# Fitting a Helical Minibinder to a Cupin Sheet

A sheet lined with leucine, methionine and phenylalanine poses a double problem: a binder must cover the nonpolar side chains while accommodating the charged and polar groups around them. Here that surface belonged to a cupin domain-containing protein from Pseudomonadota, and the binder had 63 residues. All structures and binding effects below were predicted by a model, and none is an experimental result.

Target sequence: MSEAINENQSEESKQEPEFNGKRAMSERGPFEINEAQAWKGPYPVGTFEGKKIVAESWDISKLVEDGNEEEVCEKVGEMLELAASGSSENKLLRQDEGFENGFRSTHVWFGPNFELFRHSHPAGDCMYLIMAGELTMGKRTLKAGSTVFVPNEMPYKFVAGPDGVEVVEFRSGGRIAGKPGMRLEENSLEAVQKLIDGYKANAHLWKAPPTFSDTGHIKPHLEN

Starting binder: MSRFSEPDKEIRQLLLGLLIVAFSMSGESGEEIMEKLREVVKEWRKSRKTGSFSSSSVRRILR

A model of the two together, with the target as the first chain:
Amino acid sequence: MSEAINENQSEESKQEPEFNGKRAMSERGPFEINEAQAWKGPYPVGTFEGKKIVAESWDISKLVEDGNEEEVCEKVGEMLELAASGSSENKLLRQDEGFENGFRSTHVWFGPNFELFRHSHPAGDCMYLIMAGELTMGKRTLKAGSTVFVPNEMPYKFVAGPDGVEVVEFRSGGRIAGKPGMRLEENSLEAVQKLIDGYKANAHLWKAPPTFSDTGHIKPHLEN
Amino acid sequence: MSRFSEPDKEIRQLLLGLLIVAFSMSGESGEEIMEKLREVVKEWRKSRKTGSFSSSSVRRILR
Repeated sequence: MSEAINENQSEESKQEPEFNGKRAMSERGPFEINEAQAWKGPYPVGTFEGKKIVAESWDISKLVEDGNEEEVCEKVGEMLELAASGSSENKLLRQDEGFENGFRSTHVWFGPNFELFRHSHPAGDCMYLIMAGELTMGKRTLKAGSTVFVPNEMPYKFVAGPDGVEVVEFRSGGRIAGKPGMRLEENSLEAVQKLIDGYKANAHLWKAPPTFSDTGHIKPHLEN
Repeated sequence: MSRFSEPDKEIRQLLLGLLIVAFSMSGESGEEIMEKLREVVKEWRKSRKTGSFSSSSVRRILR
């Protein structure tokens, strides 16, 4: 999920480093550096290409009826643009390009009251380890130390707690050539609109946790 | 000292176990890696009563 929100930004991190003018020399490929990302805050409408991302990489067929695909894509794109400011991620491990046979892990923060829309992963499984804060899935509030395994194609959603939640996400890619990385499982455009309204109502609360801040010199002095 | 560090320690131990397995199996299929991660979680939860989760636990899982 979190990678779908930030997918366009991760391509710049794939540049190969040089040491003494030489490339890394391993049969396993080059080493890779992923610098910690600063939290960017809410994205204004039109600066995050939600509609394009949805059109190119999401399965929205559950919402599409006769002749309305463009309207669905626009509404879901708006939802994604608003949701993008409610989370941030740092990559921990990437293996192989794409989802097909790959494996990856990311450290993800979701801001206060962030609602992760209902969705499933057609290409592989997902496991979350909750590091801090909490999230609610259905009737269960899951605190730090909880884990969730979500097999491929299983719909899920959650709501981050009032102070947000930090997780480590592990995802397998599986071998499902030609499948999207994300299937939106919301049942109606009305449900999507409610998510949009909720994101607008909560966006003012979304500040990256200190571990994602690029102003790391401020806090030790001020907390004492 | 701080009570906040002890819950973090157990969670950090689990995270380290998960990452060690994922790194050690680099090159294996993602599905095989995920199945081993599920084994790590099961072993960690079983071992919490005794505080016995360790690098030996992870090495046994990787065999």

At the start, binder I11, L14, L15, L18 and L19 of the first helix covered target L129, M131, V168 and F170. On the second helix, I33, M34, L37 and V41 covered target F103, M127 and their neighbors. Each mutant was built from the current lead, the best design up to then, and compared with it.

## The first helix

The swap L16D was favored by the calculation. Binder L16 had no stable partner, whereas the aspartate lay against target H221, plausibly a better neighbor for a carboxylate than for a leucine. The binder also moved: its I20 reached target L222 and its E31 formed a salt bridge with target R28, while hydrogen bonds from its S26 to R28 and from its R45 to target T147 disappeared. The gain may therefore have reflected the whole rearrangement. This mutant became the current lead.

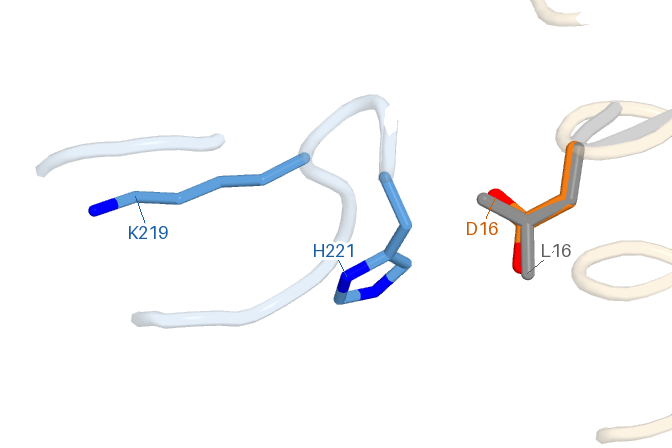
L16D near target K219 and H221, with the old binder laid onto the new pose; in the close-ups, the old side chain is gray, the new one orange and target residues blue. Here and below, any dashes link polar atoms that lie close in one sampled model; the text counts only contacts that most of the models share.

For F23Y, the calculation was essentially indifferent. The phenylalanine had rested on target L93 and L222, while the tyrosine, in a shifted pose, only grazed E32, N34, L93 and K219. Binder L18 picked up target M127, perhaps offsetting the loss. The lead stayed as it was.

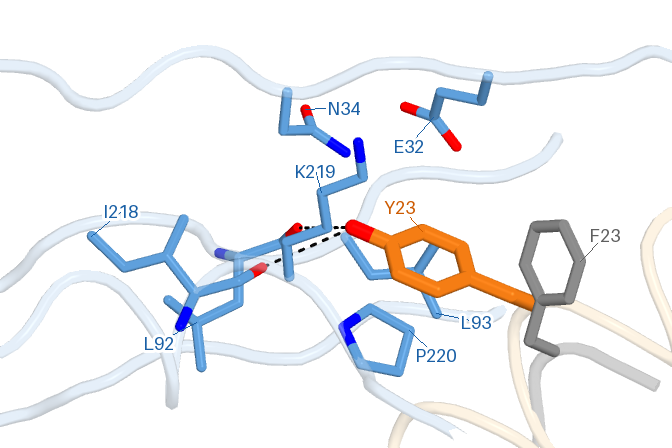
F23Y with target E32, N34, L93 and K219.

A22N was computed to be unfavorable. The small alanine had sat against target F103. Asparagine instead hydrogen-bonded to target R94 and S105 and touched F170, and the binder shifted, losing the I20 contact with L222 and the E31 salt bridge with R28. The new hydrogen bonds apparently did not repay the disturbance.

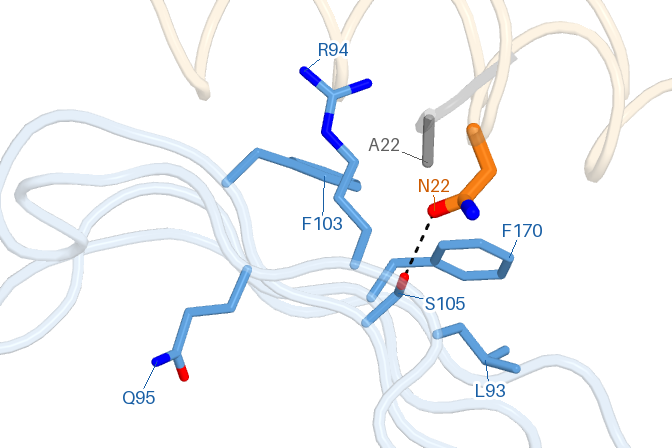
A22N with target R94, F103, S105 and F170.

The calculation strongly disfavored L14Y. The leucine had met target L129, and with tyrosine the binder could not be placed reliably. A larger ring with a polar tip may not have fitted this aliphatic contact.

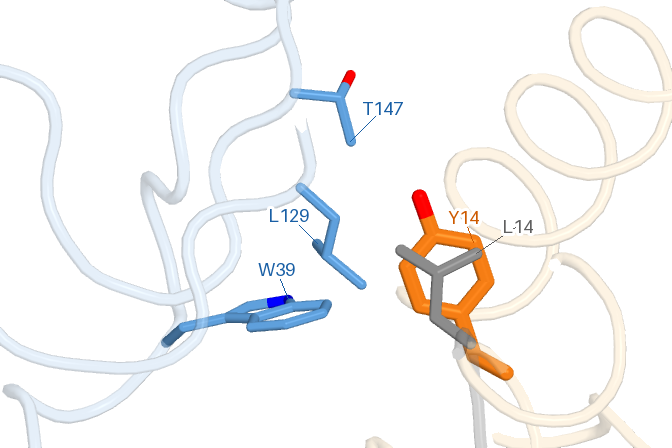
L14Y beside target W39, L129 and T147.

## The second helix and the flanks

R48E came out about neutral and was not kept. Binder R48, far along the second helix, had only brushed target W39, and the glutamate found no lasting partner. In this lead, reversing the charge made little predicted difference.

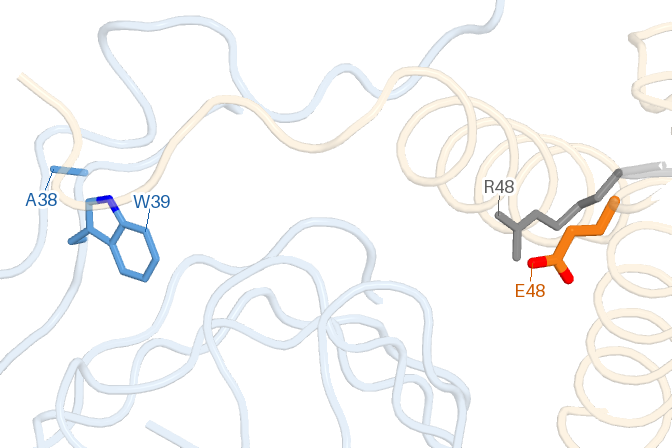
R48E near target A38 and W39.

W44I was computed to be highly unfavorable. Neither side chain had a stable target contact, yet the pose changed and binder R45 left target N34. The tryptophan may have supported the binder's own structure, a role that contacts with the target would not reveal.

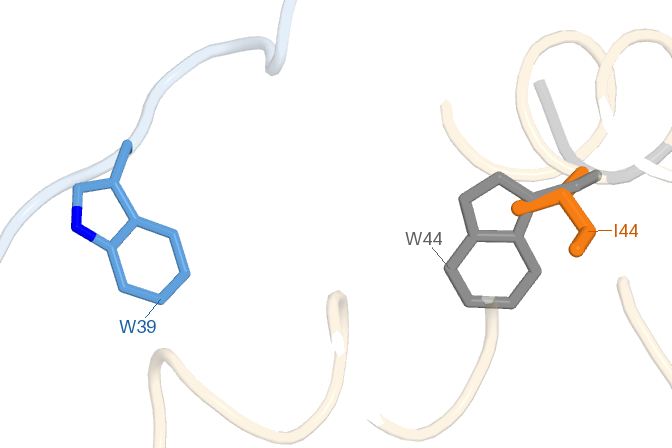
W44I near target W39.

Together, R12E and V41L were disfavored by the calculation. In the first helix, R12 had grazed target H217 and H221, which the glutamate did not engage. In the second, leucine kept the valine's partners, target M127 and T147, although the binder moved. The cost could have come from the reversed charge, the added bulk or both.

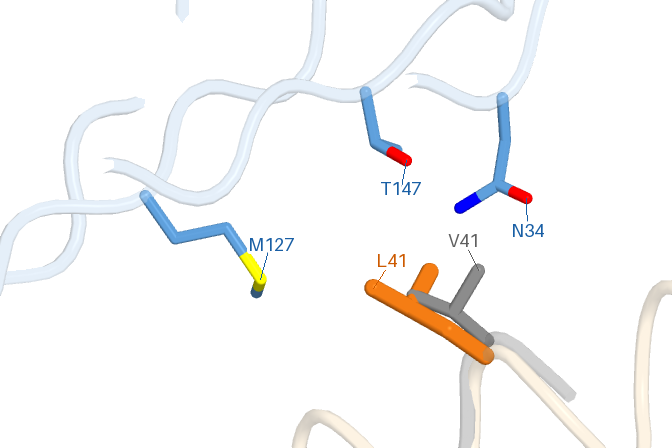
V41L with target N34, M127 and T147.

W44M was computed to be unfavorable. Like the tryptophan, methionine made no sustained contact with the target, and the pose again shifted. The penalty was milder than with isoleucine, but neither smaller hydrophobic residue replaced the large aromatic ring.

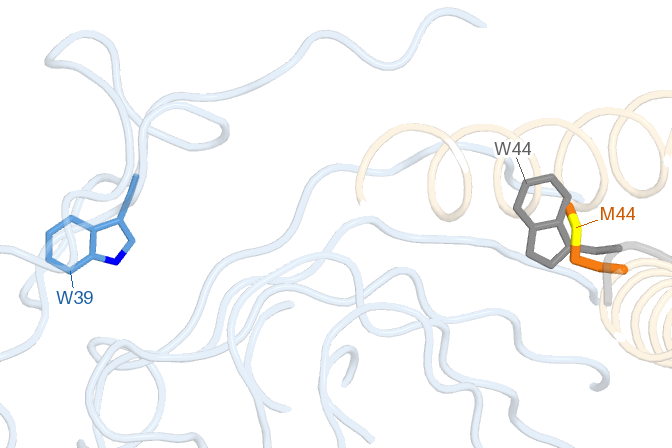
W44M near target W39.

The pair S5A and L37F was heavily disfavored. Binder S5, in the N-terminal loop, gave up only a faint touch on target P44. Phenylalanine retained the leucine's partners, target F103, M127 and F170, but the binder was repositioned. Its S26 gained a backbone hydrogen bond to target R28 and its W44 reached G145, while its I20, F23 and E31 lost packing against target L222, L93 and R28, respectively. Crowding by the ring was a plausible cause, though neither swap was tested alone.

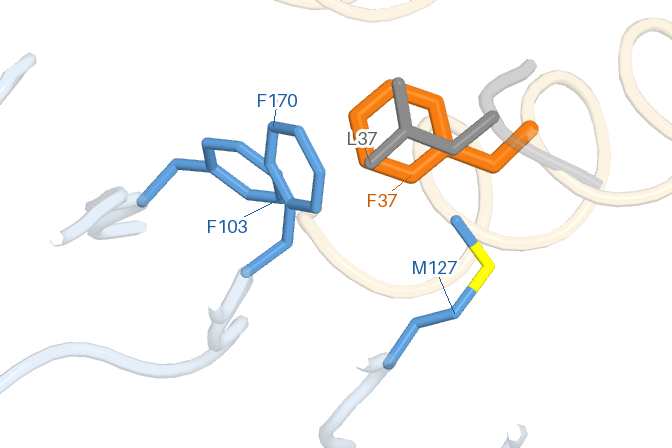
L37F with target F103, M127 and F170.

With R12K, the computed result was about unchanged, and arginine was retained. Lysine preserved the positive charge but lost the light contact with target H217 and H221. The pose also shifted, drawing binder I20 off target L222 and binder F23 off L93. These peripheral contacts seemed to count for little here.

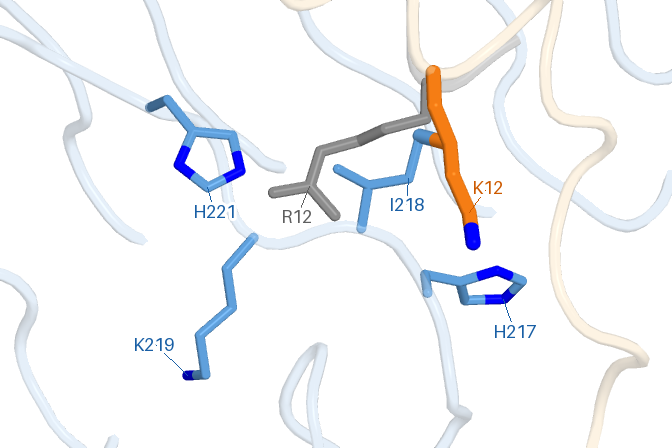
R12K near target H217 and H221.

## The N-terminal loop and the end of the first helix

P7Y combined with F23E was computed to be favorable. The loop proline had touched only target M131. Tyrosine kept that contact, extended to A132, E166 and F212, and hydrogen-bonded to H107 and E166. Its ring with a polar tip seemed well matched to a spot where nonpolar surface adjoined hydrogen-bonding groups.

Meanwhile, E23 gave up the phenylalanine's contacts with target L93 and L222 and made no stable new ones. Binder L18 gained target M127, and binder L19 gained L92. The contacts pointed toward tyrosine as the source of the benefit, but the swaps were not separated. Both joined D16 in the current lead.

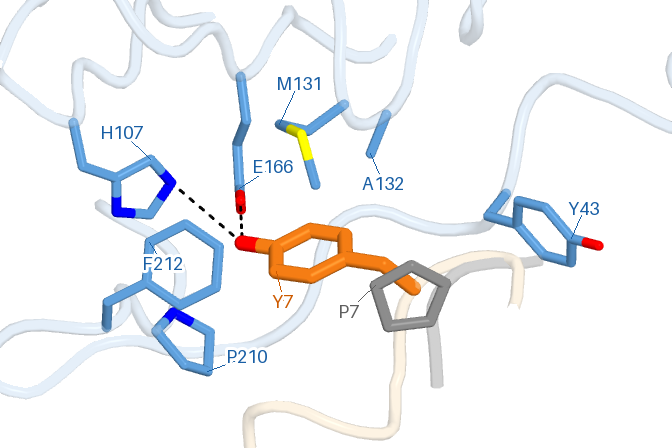
P7Y with target H107, M131, A132, E166 and F212.

## The helical core and its edges

I33L with K42M proved strongly unfavorable in the calculation. Leucine still met target F103, as isoleucine had, and neither residue at binder position 42 engaged the target. Yet the pose moved, separating binder I11 from target L129, L19 from L92 and M34 from F103. Altered branching or the loss of a surface charge could have unsettled the helices.

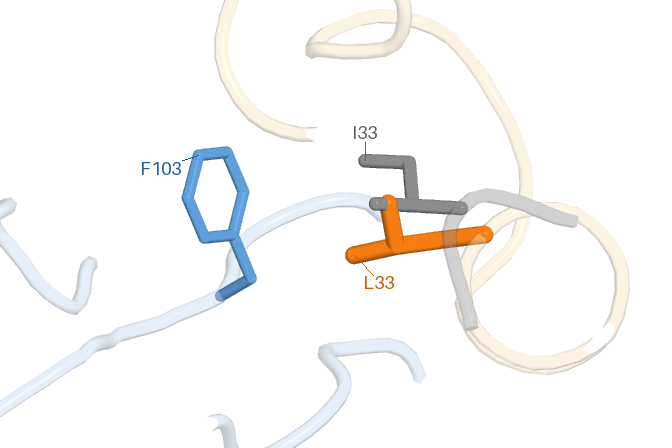
I33L against target F103.

The calculation sharply disfavored L18D paired with R38V. Binder L18 had covered target M127 and F170, while binder R38 had lain on F149 and formed a salt bridge with E32. The mutant yielded no trustworthy complex. Burying a carboxylate on a nonpolar surface and removing an ion pair could each have been costly.

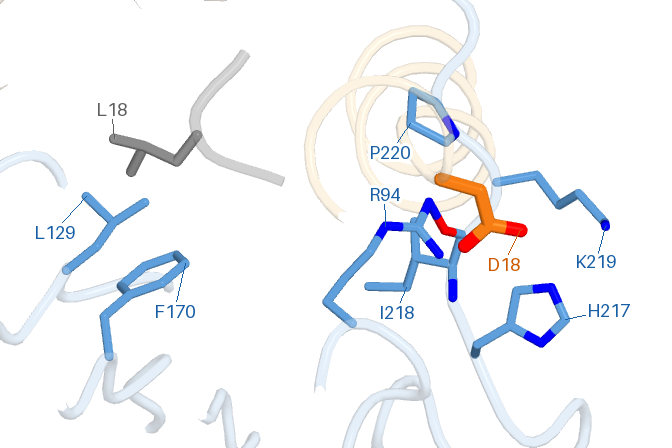
L18D near target L129 and F170.

R48S was computed to be very unfavorable. In this lead the arginine only skimmed target Q37 and A38, yet with serine the binder's placement became uncertain. Such light contacts did not explain so large an effect.

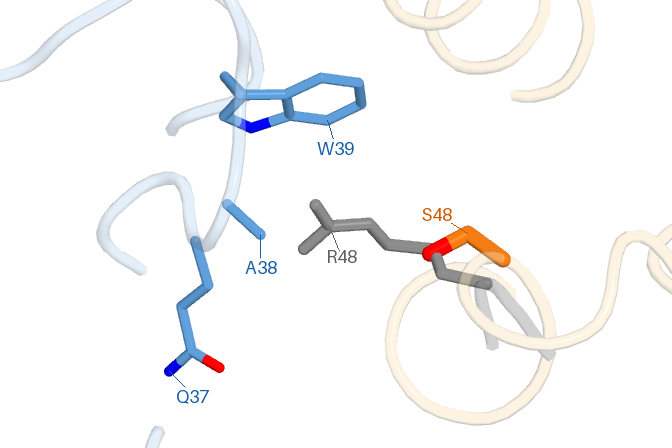
R48S near target Q37, A38 and W39.

D16E, too, was strongly disfavored. By this stage the aspartate had no persistent target contact, and glutamate added just a methylene group with the same charge. Nevertheless, no dependable binding arrangement emerged, for reasons the contacts left unclear.

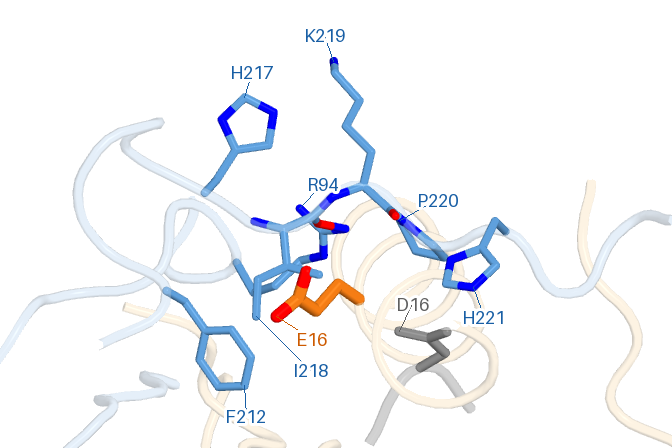
D16E near target H217, K219 and H221.

Made on the current lead, R48E was computed to be highly unfavorable. The arginine's slight contact with target Q37 and A38 was again at stake, and the mutant could not be positioned with confidence. The same swap had been neutral before P7Y and F23E, so its predicted effect depended on the background.

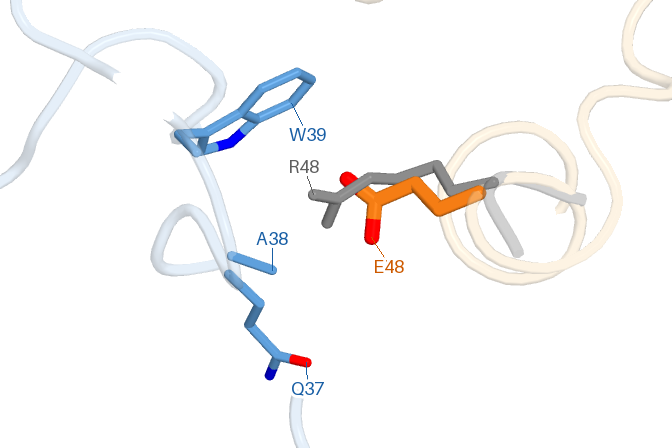
R48E near target Q37, A38 and W39.

## The whole interface

The best design carried P7Y, L16D and F23E. The calculation favored it far above the start and predicted its interface with confidence.

Final binder: MSRFSEYDKEIRQLLDGLLIVAESMSGESGEEIMEKLREVVKEWRKSRKTGSFSSSSVRRILR

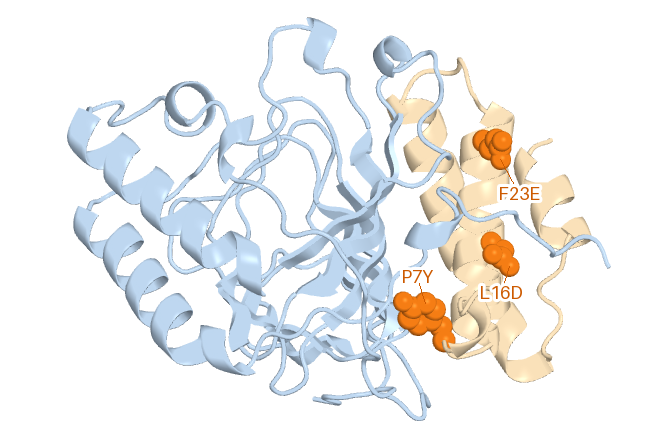
The final complex, with the target pale blue, the binder pale orange and the side chains that differ from the start as orange spheres.

The predictions favored a nonpolar center: binder I11, L14, L15, L18 and L19 over target L129, M131, M127, V168 and F170, with small A22, I33 and L37 against F103, and V41 on M127. Binder M34 spanned target F103, M127, F149 and F170. Around this center, the favored design placed tyrosine at position 7 to bond with target H107 and E166, and D8 to bond with Y43. Its E31, R38 and R45 formed salt bridges with target R28, E32 and E11, respectively.

The predictions also favored keeping D16, W44 and, in the final background, R48, despite their scant target contact. They argued against tyrosine at 14 and asparagine at 22 and, less directly because those swaps came in pairs, against extra bulk at 37 or 41 and a charge at 18.